# Fitting an antibody to a Haliea plasmid stabilization protein

How does an antibody grip a surface that is both greasy and charged? This site on a plasmid stabilization protein from Haliea is mostly helical, with glutamates and an arginine set among hydrophobic side chains. A binder has to cover the nonpolar patches while giving polar groups partners to replace the water they lose.

Target sequence: MLFGRQKPNQGCLPIEAAENPPFPSLTSLRHPEVEIKLLKLAQLEFEEAVTYYESEQIGLGGRFRSEVLRSISRIQQFPIAYQQFSPGTRRCLIAKFPYGIIYHYSPEQDEIVIVAIAHLHRRPDYWVSRES

Starting heavy and light variable domains: VH: QVQLQQSDAELVKPGASVKISCKASGYSFTGLNIHWVKQKPEQGLEWIGYIFAKKGATKYNEKFKGKATLTADKSSSTAYMQLNSLTSEDSAVYFCKMRFFEYWGQGTTLTVSS VL: DIVMTQSQKFMSTSLGNRVSVTCKASQNIGFMVAWFQQKPGQSPKTLIYSTFIQHSGVPDRFTGSGSGTDFTLTINNVQSEDLAEYFCQQDNSVPQTFGGGTKLEIK

Predicted complex (target, then binder):
């Protein structure tokens, strides 16, 4: 995890993220009609990052987890608000950590698929083979 | 991939002590928080405490201070819980589990009987 | 200590239906909830962690939602093997605390 030491990035937060707002409620937005699924490799990336940060400092893995979950909640609310990135995907940057969430949104299936939880120093598009 | 394998069921007499093991495989043991949970029949789950394997740091539910002692052996990737001065109230199934991703051990049944 | 409340002790449904098991926390716990399935004589099996992340090998019909104090496990297209007890757990603060459980009956 040589590249996990950079300061967290604040790039795709809503305007209110400049203050320390409470977590948005997923249920206050809608029933869970927009399903969230993680590809197996994206879930492994998440789990590896949580484990890495927790081993560096007790509690830091929990903070990383919180920022990822907050970002996924925002993607559910506004699935097309974030910049298109690789073919068929969009990227939401995670606040305070050098990671982004790469996801696909299917309006026909009302489903979001998390393709990668990627350290920002990884090459773009390394996840493209996962979409097949 | 993570597996938590616990030691076998125990039948012991009141006043005795027992040491339950929880062997981890699949992820780095030292980066994990191992939690212990008690479940009695027809009753809820009750958190006992955790051990942070890298530094041996522990935290206990106040109810179990003096009853439970948590240790870890990094060389064997094994966490231990010792229960002292056993009474019938300690008869339960005891689980270890890891934090965050919530992998559970299979449980260790402890029966305290005269 | 954070109290986790599952207000429904028992629920009954039919095969193929959608069922929702709810859990309420006594204070804001963000997204720090896990859901377990437990059958008699077995250890808990984690279905969902971090509110909505499916554990490995869990069918897609199990989903989780919520934040703050109100959390829901949803079982779509209920199958006969879903006959079990379902528990929530908070992982925001020590001591970790558990809901009292909801027994799902099918029929």
């Amino acid at each position: 995890m040589l590249f996990g030491r950079q300061k967290p990035n604040q790039g795709c937060l809503p305007i209110e993220a400049a203050e320390n707002p409470p977590f948005p409620s997923l249920t206050s937005l809608r029933h869970p009609e927009v399903e969230i699924k993680l590809l197996k490799l994206a879930q492994l990336e998440f789990e590896e990052a949580v484990t890495y940060y927790e081993s560096e400092q007790i509690g830091l893995g929990g903070r990383f987890r919180s920022e990822v979950l907050r970002s996924i909640s925002r993607i559910q609310q506004f699935p097309i608000a974030y910049q298109q990135f690789s073919p068929g995907t969009r990227r939401c940057l995670i606040a305070k950590f050098p990671y982004g969430i790469i996801y696909h949104y299917s309006p026909e299936q009302d489903e979001i698929v998390i393709v990668a939880i990627a350290h920002l120093h990884r090459r773009p598009d390394y996840w493209v083979s996962r979409e097949s | 991939q993570v597996q938590l394998q616990q030691s076998d069921a125990e039948l012991v007499k009141p006043g005795a002590s027992v040491k339950i093991s929880c062997k981890a495989s699949g992820y780095s043991f030292t980066g994990l928080n191992i939690h212990w949970v008690k479940q009695k029949p027809e009753q809820g789950l009750e958190w006992i405490g955790y051990i942070f394997a890298k530094k041996g740091a522990t935290k206990y539910n106040e109810k179990f201070k003096g009853k439970a002692t948590l240790t870890a052996d990094k060389s064997s990737s094994t966490a231990y819980m010792q229960l002292n001065s056993l009474t019938s109230e300690d008869s339960a199934v005891y689980f270890c589990k890891m934090r965050f991703f919530e992998y559970w051990g299979q449980g260790t049944t402890l029966t305290v009987s005269s | 200590d954070i109290v986790m409340t599952q207000s429904q002790k028992f629920m009954s449904t039919s095969l193929g239906n959608r069922v929702s098991v709810t859990c309420k926390a006594s204070q804001n716990i963000g997204f720090m909830v896990a859901w377990f399935q437990q059958k008699p004589g077995q250890s808990p099996k984690t279905l969902i962690y971090s509110t909505f992340i499916q554990h490995s090998g869990v069918p897609d019909r199990f989903t989780g939602s919520g934040s703050g104090t109100d959390f829901t496990l949803t079982i779509n297209n209920v199958q006969s093997e879903d006959l079990a007890e379902y528990f929530c757990q908070q992982d925001n603060s020590v001591p970790q605390t558990f809901g009292g459980g909801t027994k799902l009956e099918i029929k």

All structures and binding changes here come from a model assessing predicted interfaces, and none is measured. Numbering is sequential along each chain. Antibody residues are marked heavy or light, and all others belong to the target. Each step modifies the reference, the best design so far.

## Step 1

Problem: Heavy Phe100, in CDR-H3, packs against Val50, Glu54, Gly61, Gly62 and Arg65. What does heavy Phe100Tyr do?

Solution: Predicted affinity rises, and this becomes the reference. The ring keeps all but the Gly61 contact and adds hydrogen bonds to Glu54 and the Gly62 backbone. The hydroxyl probably satisfies polar groups that phenylalanine only covers.

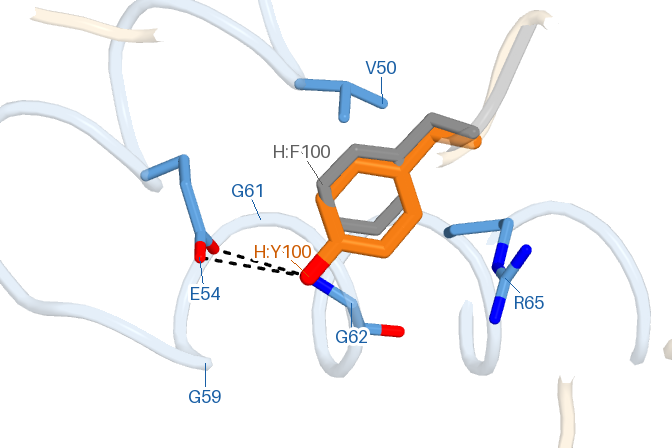
Heavy Phe100Tyr near Val50, Glu54, Gly62 and Arg65, with the old side chain gray, the new one orange and target residues blue. Only one of the repeated predictions is pictured each time, with dashes for its possible hydrogen bonds; the text follows the consensus of the predictions, so the two can differ.

## Step 2

Problem: Light Tyr49, a framework residue, hydrogen-bonds to Gln43 and Glu47. How does light Tyr49Leu compare?

Solution: It scores below the reference. Leucine makes no steady contact, and heavy Tyr100 loses both hydrogen bonds too. A shorter, nonpolar side chain seems ill suited to these polar partners.

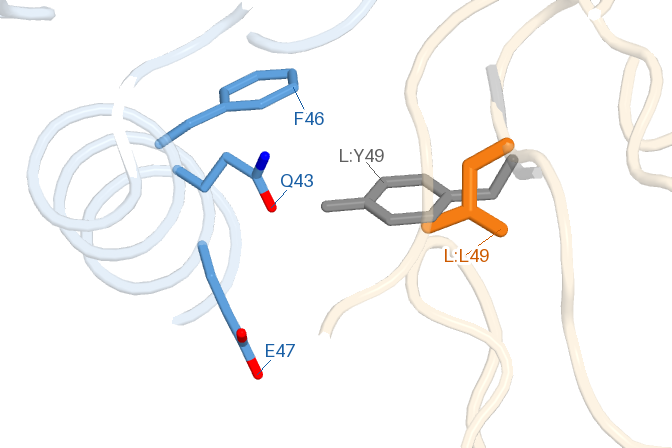
Light Tyr49Leu beside Gln43, Phe46 and Glu47.

## Step 3

Problem: Heavy Tyr27, in CDR-H1, now packs against and hydrogen-bonds to Thr51, while heavy Tyr100 sits between Glu54 and Arg65. What follows from heavy Tyr27Lys/Tyr100Asp?

Solution: Predicted affinity falls sharply. Neither new residue holds a steady contact. Lost ring packing and an acid near Glu54 are plausible causes, though the replacements cannot be judged separately.

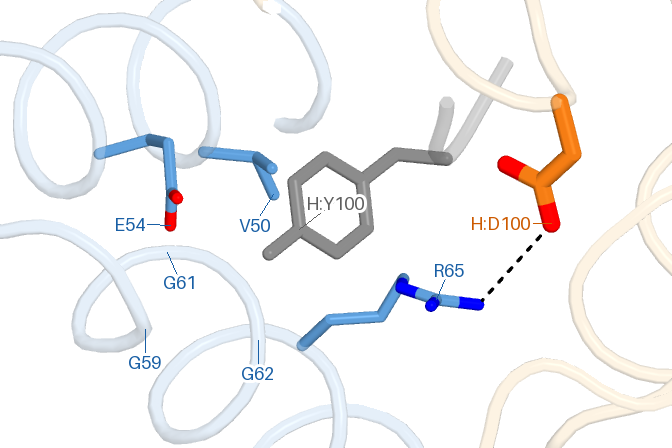
Heavy Tyr100Asp among Val50, Glu54, Gly62 and Arg65.

## Step 4

Problem: Heavy Asn33, in CDR-H1, hydrogen-bonds to Glu54, and heavy Phe52, in CDR-H2, lies against Glu54 and Ile58. How does heavy Asn33Gln/Phe52Ile fare?

Solution: The pair is a poorer predicted binder. Glutamine keeps the hydrogen bond, but isoleucine reaches only Ile58, and heavy Tyr50 loses its own Ile58 contact. Thinner packing may be the cost.

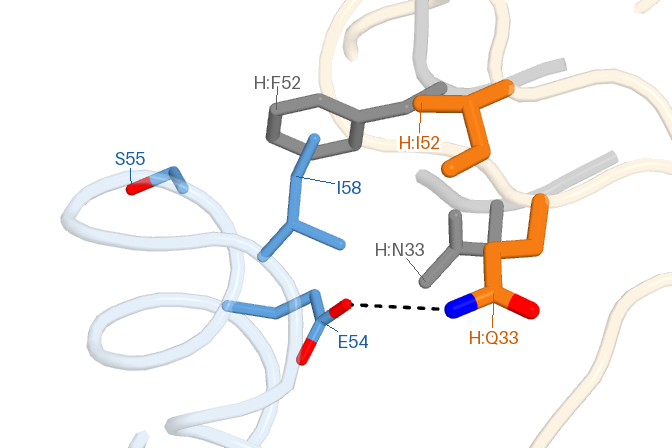
Heavy Asn33Gln/Phe52Ile near Glu54, Ser55 and Ile58.

## Step 5

Problem: Heavy Phe101, in CDR-H3, covers Glu47 and Val50. Light Asp91, in CDR-L3, holds Arg65 through a salt bridge and a backbone hydrogen bond. What happens with heavy Phe101Lys and light Asp91Lys together?

Solution: The variant scores far below the reference, and the model cannot place it reliably. Losing a ring and putting a positive charge beside Arg65 could both contribute.

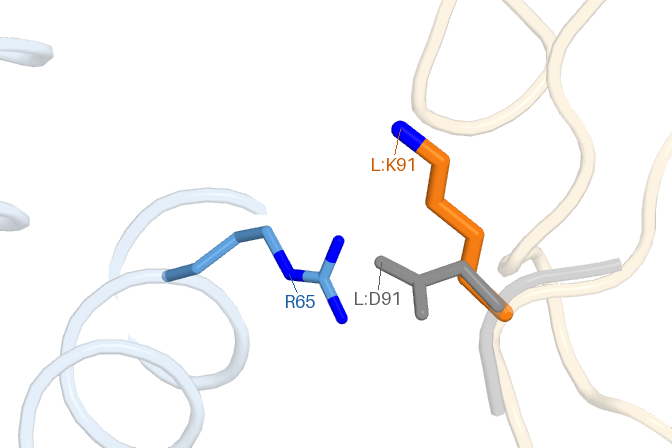
Light Asp91Lys beside Arg65, with the variant laid onto the reference pose.

## Step 6

Problem: Light Asp91 pairs with Arg65. What does the small, neutral replacement light Asp91Ser do alone?

Solution: It is predicted to diminish binding greatly. Serine only grazes Arg65, and the light Tyr49 bond to Gln43 and heavy Tyr50 contact with Ile58 disappear. The salt bridge looks like an anchor for the wider interface.

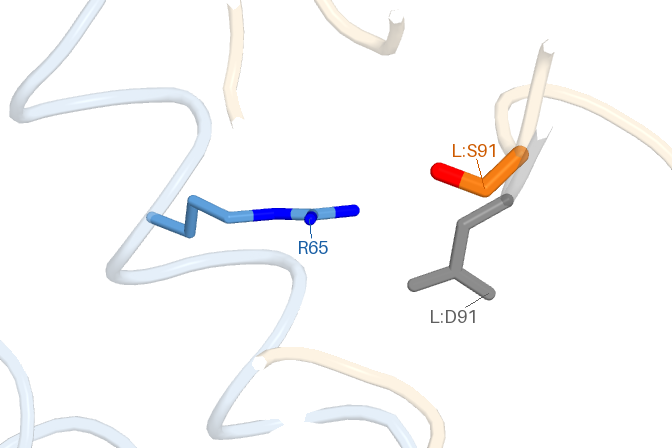
Light Asp91Ser beside Arg65.

## Step 7

Problem: Heavy Tyr50, in CDR-H2, rests on Ile58, and light Tyr49 bonds to Gln43 and Glu47. What comes of heavy Tyr50Leu with light Tyr49Trp?

Solution: Predicted affinity falls. Leucine loses Ile58, while tryptophan packs against Phe46 and Glu47 without either hydrogen bond. As in step 2, the tyrosine hydroxyl may be missed, although the heavy replacement could share the blame.

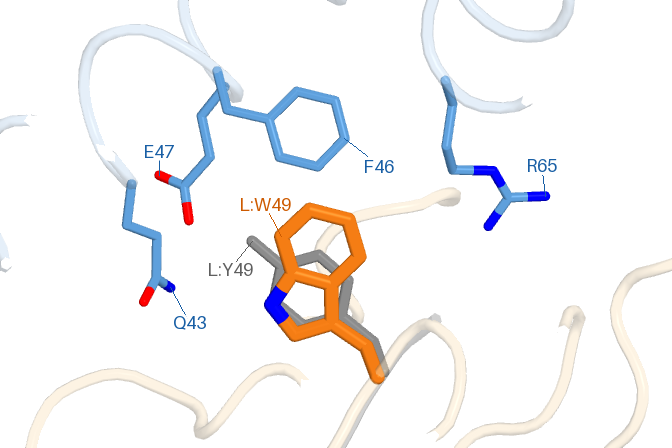
Light Tyr49Trp near Gln43, Phe46, Glu47 and Arg65.

## Step 8

Problem: In CDR-H3, heavy Phe101 covers Glu47 and Val50, while heavy Tyr103 only brushes Glu47. How does heavy Phe101Trp/Tyr103Arg compare?

Solution: This is a poorer predicted binder. Tryptophan keeps both contacts, arginine finds no steady partner, and light Asp91 loses its backbone bond to Arg65. The larger ring may shift the fit, but the contacts leave the cause unclear.

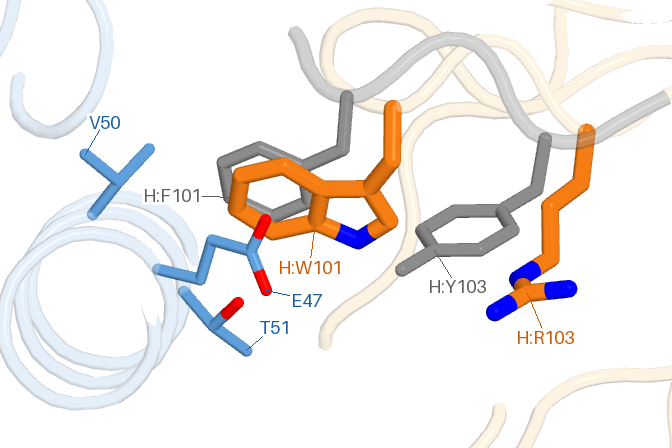
Heavy Phe101Trp/Tyr103Arg near Glu47, Val50 and Thr51.

## Step 9

Problem: Light Ser50, in CDR-L2, touches Leu69. What happens when light Ser50Gly removes its side chain?

Solution: Predicted affinity falls steeply, and no dependable binding pose emerges. One small contact hardly explains so much. Glycine's flexibility may unsettle the loop.

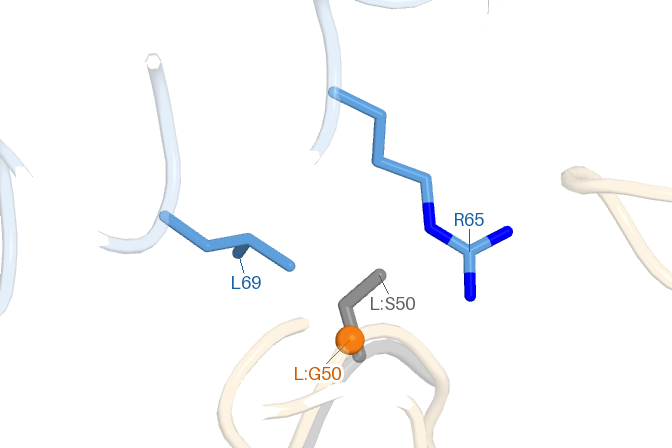
Light Ser50Gly near Arg65 and Leu69.

## Step 10

Problem: Heavy Tyr27 contacts Thr51, and light Phe52, in CDR-L2, packs against Ile36, Leu69 and Ile72. What do heavy Tyr27Arg and light Phe52Tyr do together?

Solution: Predicted affinity is about unchanged, so the reference stays. Arginine still touches Thr51 and gains a salt bridge and a hydrogen bond to Glu47 and its backbone. Tyrosine keeps the packing and bonds to Gln76. These new bonds may only repay the cost of displacing water.

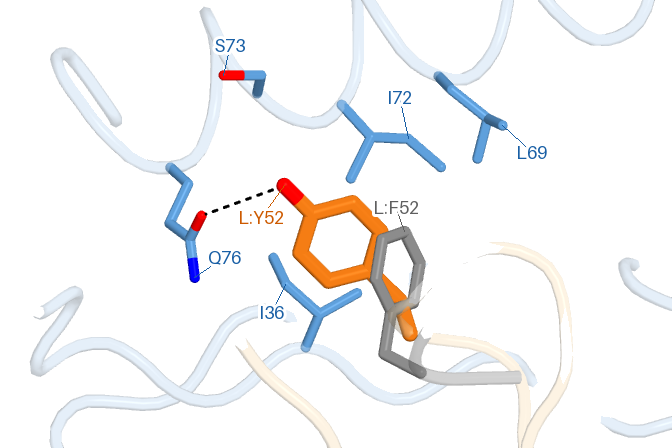
Light Phe52Tyr among Ile36, Leu69, Ile72 and Gln76.

## Step 11

Problem: Heavy Phe52 lies against Glu54 and Ile58, and light Tyr49 bonds to Gln43 and Glu47. How does heavy Phe52Tyr with light Tyr49Gly fare?

Solution: It scores far below the reference, with no trustworthy pose. Stripping out light Tyr49 is a likely cause given step 2, but the added heavy-chain hydroxyl is never tested alone.

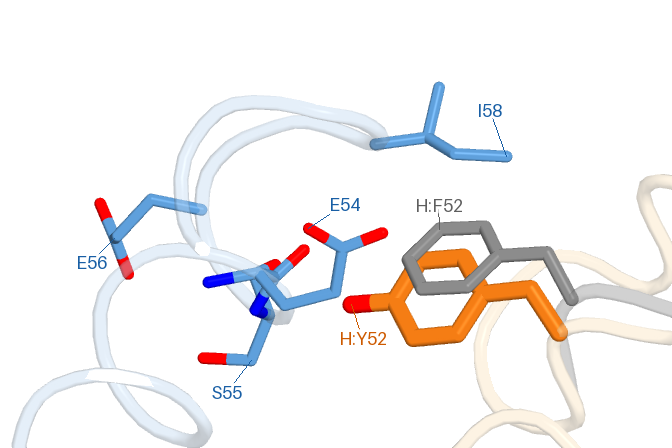
Heavy Phe52Tyr near Glu54, Ser55 and Ile58, with the variant laid onto the reference pose.

## Step 12

Problem: Light Ser50 sits against the hydrophobic Leu69. What does light Ser50Ile do there?

Solution: The result is a much poorer predicted binder whose placement is uncertain. Isoleucine may crowd the site. Since glycine also fares badly, serine's particular size or its hydroxyl seems to matter.

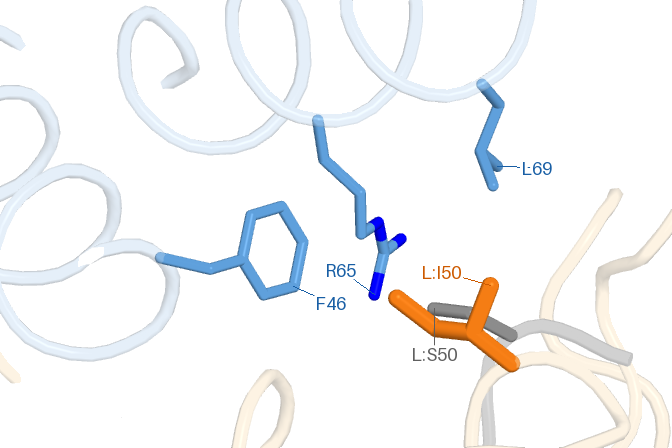
Light Ser50Ile near Phe46, Arg65 and Leu69.

## Step 13

Problem: Heavy Gly31, in CDR-H1, skims Glu54 and Ser55, while heavy Tyr100 both packs and hydrogen-bonds around Glu54 and Gly62. What follows from heavy Gly31Thr/Tyr100Leu?

Solution: The pair is predicted to diminish binding severely. Threonine reaches Thr51, but leucine retains only Val50. The missing ring and hydroxyl probably matter, though threonine's share is unknown.

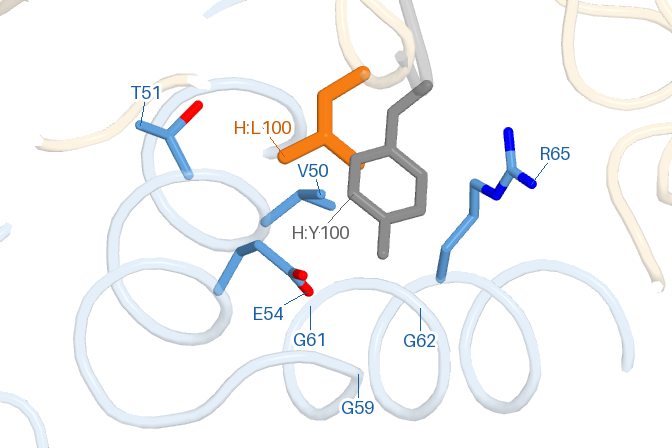
Heavy Tyr100Leu among Val50, Glu54, Gly62 and Arg65.

## Step 14

Problem: Heavy Tyr100 touches both the acidic Glu54 and the basic Arg65. How does heavy Tyr100Lys compare?

Solution: Predicted affinity falls a long way, and the model settles on no reliable pose. Lysine could attract Glu54 but would repel Arg65. With the aspartate and leucine variants, this suggests a need for a broad, neutral ring.

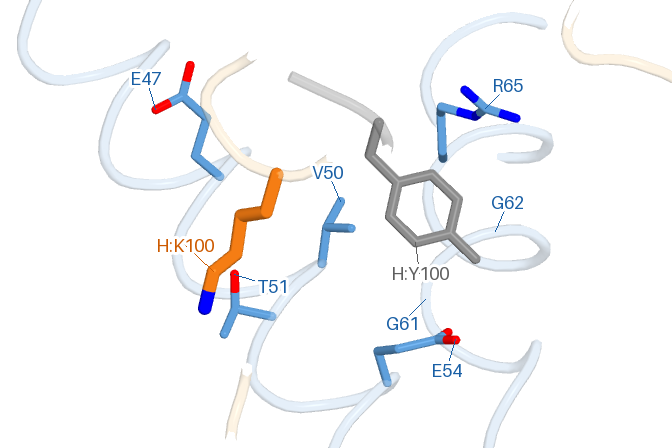
Heavy Tyr100Lys near Val50, Glu54 and Arg65, with the variant laid onto the reference pose.

## Step 15

Problem: Heavy Phe101 packs against Glu47 and Val50. What does the smaller, more polar ring of heavy Phe101His do?

Solution: It scores well below the reference, a large loss. Histidine keeps Glu47 and bonds to Thr51 but leaves Val50. Light Phe52 also loses Ile36 and Leu69. The new hydrogen bond apparently cannot replace the hydrophobic packing.

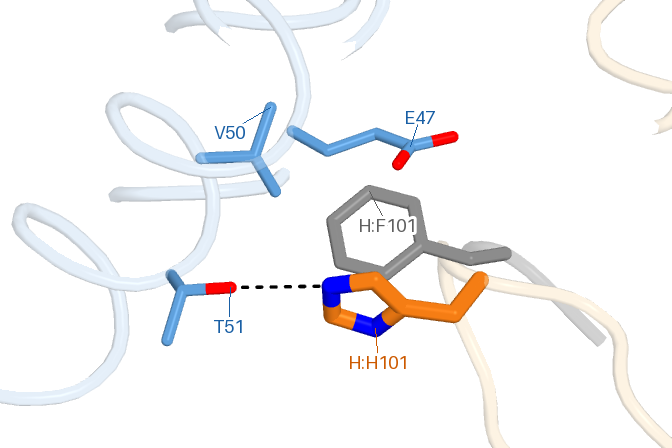
Heavy Phe101His near Glu47, Val50 and Thr51.

## Step 16

Problem: Heavy Asn33 hydrogen-bonds to Glu54, and light Phe31, in CDR-L1, rests on Leu69 and Ser73. What comes of heavy Asn33Arg with light Phe31Met?

Solution: The pair is predicted to boost binding and becomes the reference. Arginine forms a salt bridge with Glu54 and packs against Ile58, while methionine touches Phe23 and Leu69. Heavy Leu32 gains Glu54, though light Phe52 loses Leu69. Charge pairing and flexible hydrophobic packing may both help, and neither can take sole credit.

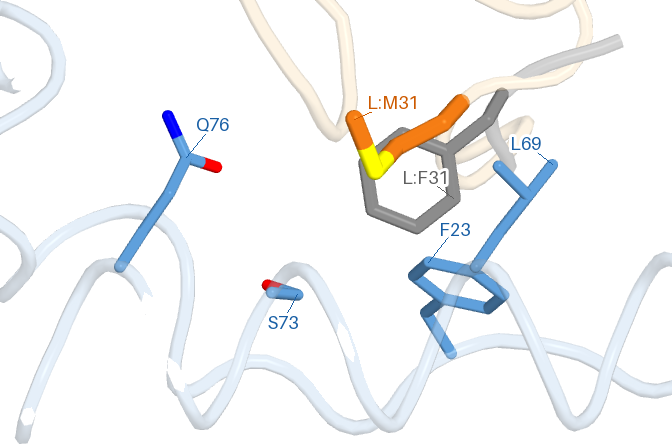
Light Phe31Met near Phe23, Leu69 and Ser73.

## Step 17

Problem: Heavy Lys54, in CDR-H2, bonds to the Ser55 backbone. Light Met32, in CDR-L1, lies across Arg65, Ser66 and Leu69. How does heavy Lys54Arg with light Met32Ser fare?

Solution: Predicted affinity falls heavily. Arginine keeps the bond and adds packing against Ser55, but serine scarcely reaches Arg65. Heavy Tyr100 loses its Glu54 bond and light Met31 loses Phe23. Shortening light Met32 is the likelier cause, though it is not isolated.

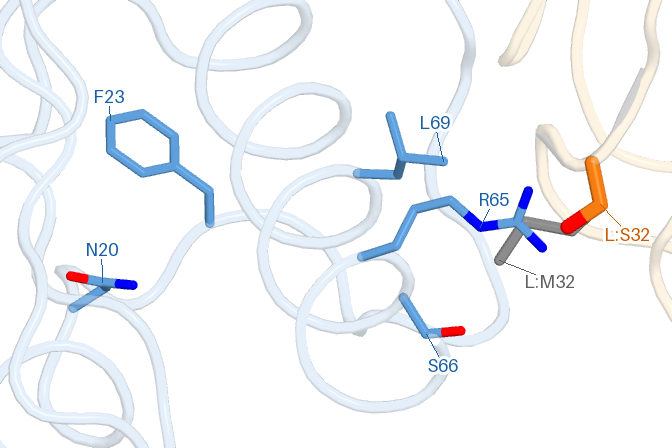
Light Met32Ser near Arg65, Ser66 and Leu69.

## The resulting design

The best design comes from step 16 and carries heavy Asn33Arg/Phe100Tyr and light Phe31Met. It is a better predicted binder than the start, with a confidently modelled interface.

Final sequences: VH: QVQLQQSDAELVKPGASVKISCKASGYSFTGLRIHWVKQKPEQGLEWIGYIFAKKGATKYNEKFKGKATLTADKSSSTAYMQLNSLTSEDSAVYFCKMRYFEYWGQGTTLTVSS VL: DIVMTQSQKFMSTSLGNRVSVTCKASQNIGMMVAWFQQKPGQSPKTLIYSTFIQHSGVPDRFTGSGSGTDFTLTINNVQSEDLAEYFCQQDNSVPQTFGGGTKLEIK

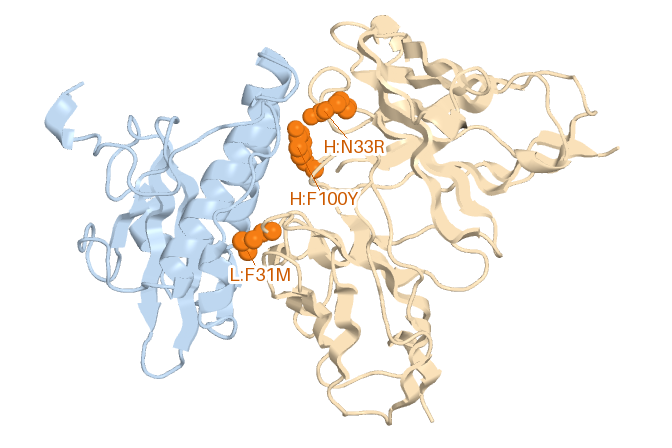
The final complex, with the target pale blue, the binder pale orange and side chains that differ from the start as orange spheres.

## What this target wants

At the center, the predictions favor tyrosine at heavy 100, packing against Val50 and Arg65 while bonding to Glu54 and the Gly62 backbone. Beside it, they favor phenylalanine at heavy 101 to cover Val50.

Around those rings, they favor matched polar partners: aspartate at light 91 for Arg65, tyrosine at light 49 for Gln43 and Glu47, and serine at light 50 beside Leu69. Arginine at heavy 33 for Glu54 and methionine at light 31 for Phe23 and Leu69 are favored as a pair. Paired replacements also tentatively support keeping the rings at heavy 50 and 52 over Ile58, and the long methionine at light 32.

The predictions argue against charged or aliphatic side chains at heavy 100, polar ones at heavy 101, removing the acid opposite Arg65, and either glycine or isoleucine at light 50. Extra hydrogen bonds alone do not ensure a predicted gain, particularly when hydrophobic packing is given up to make them.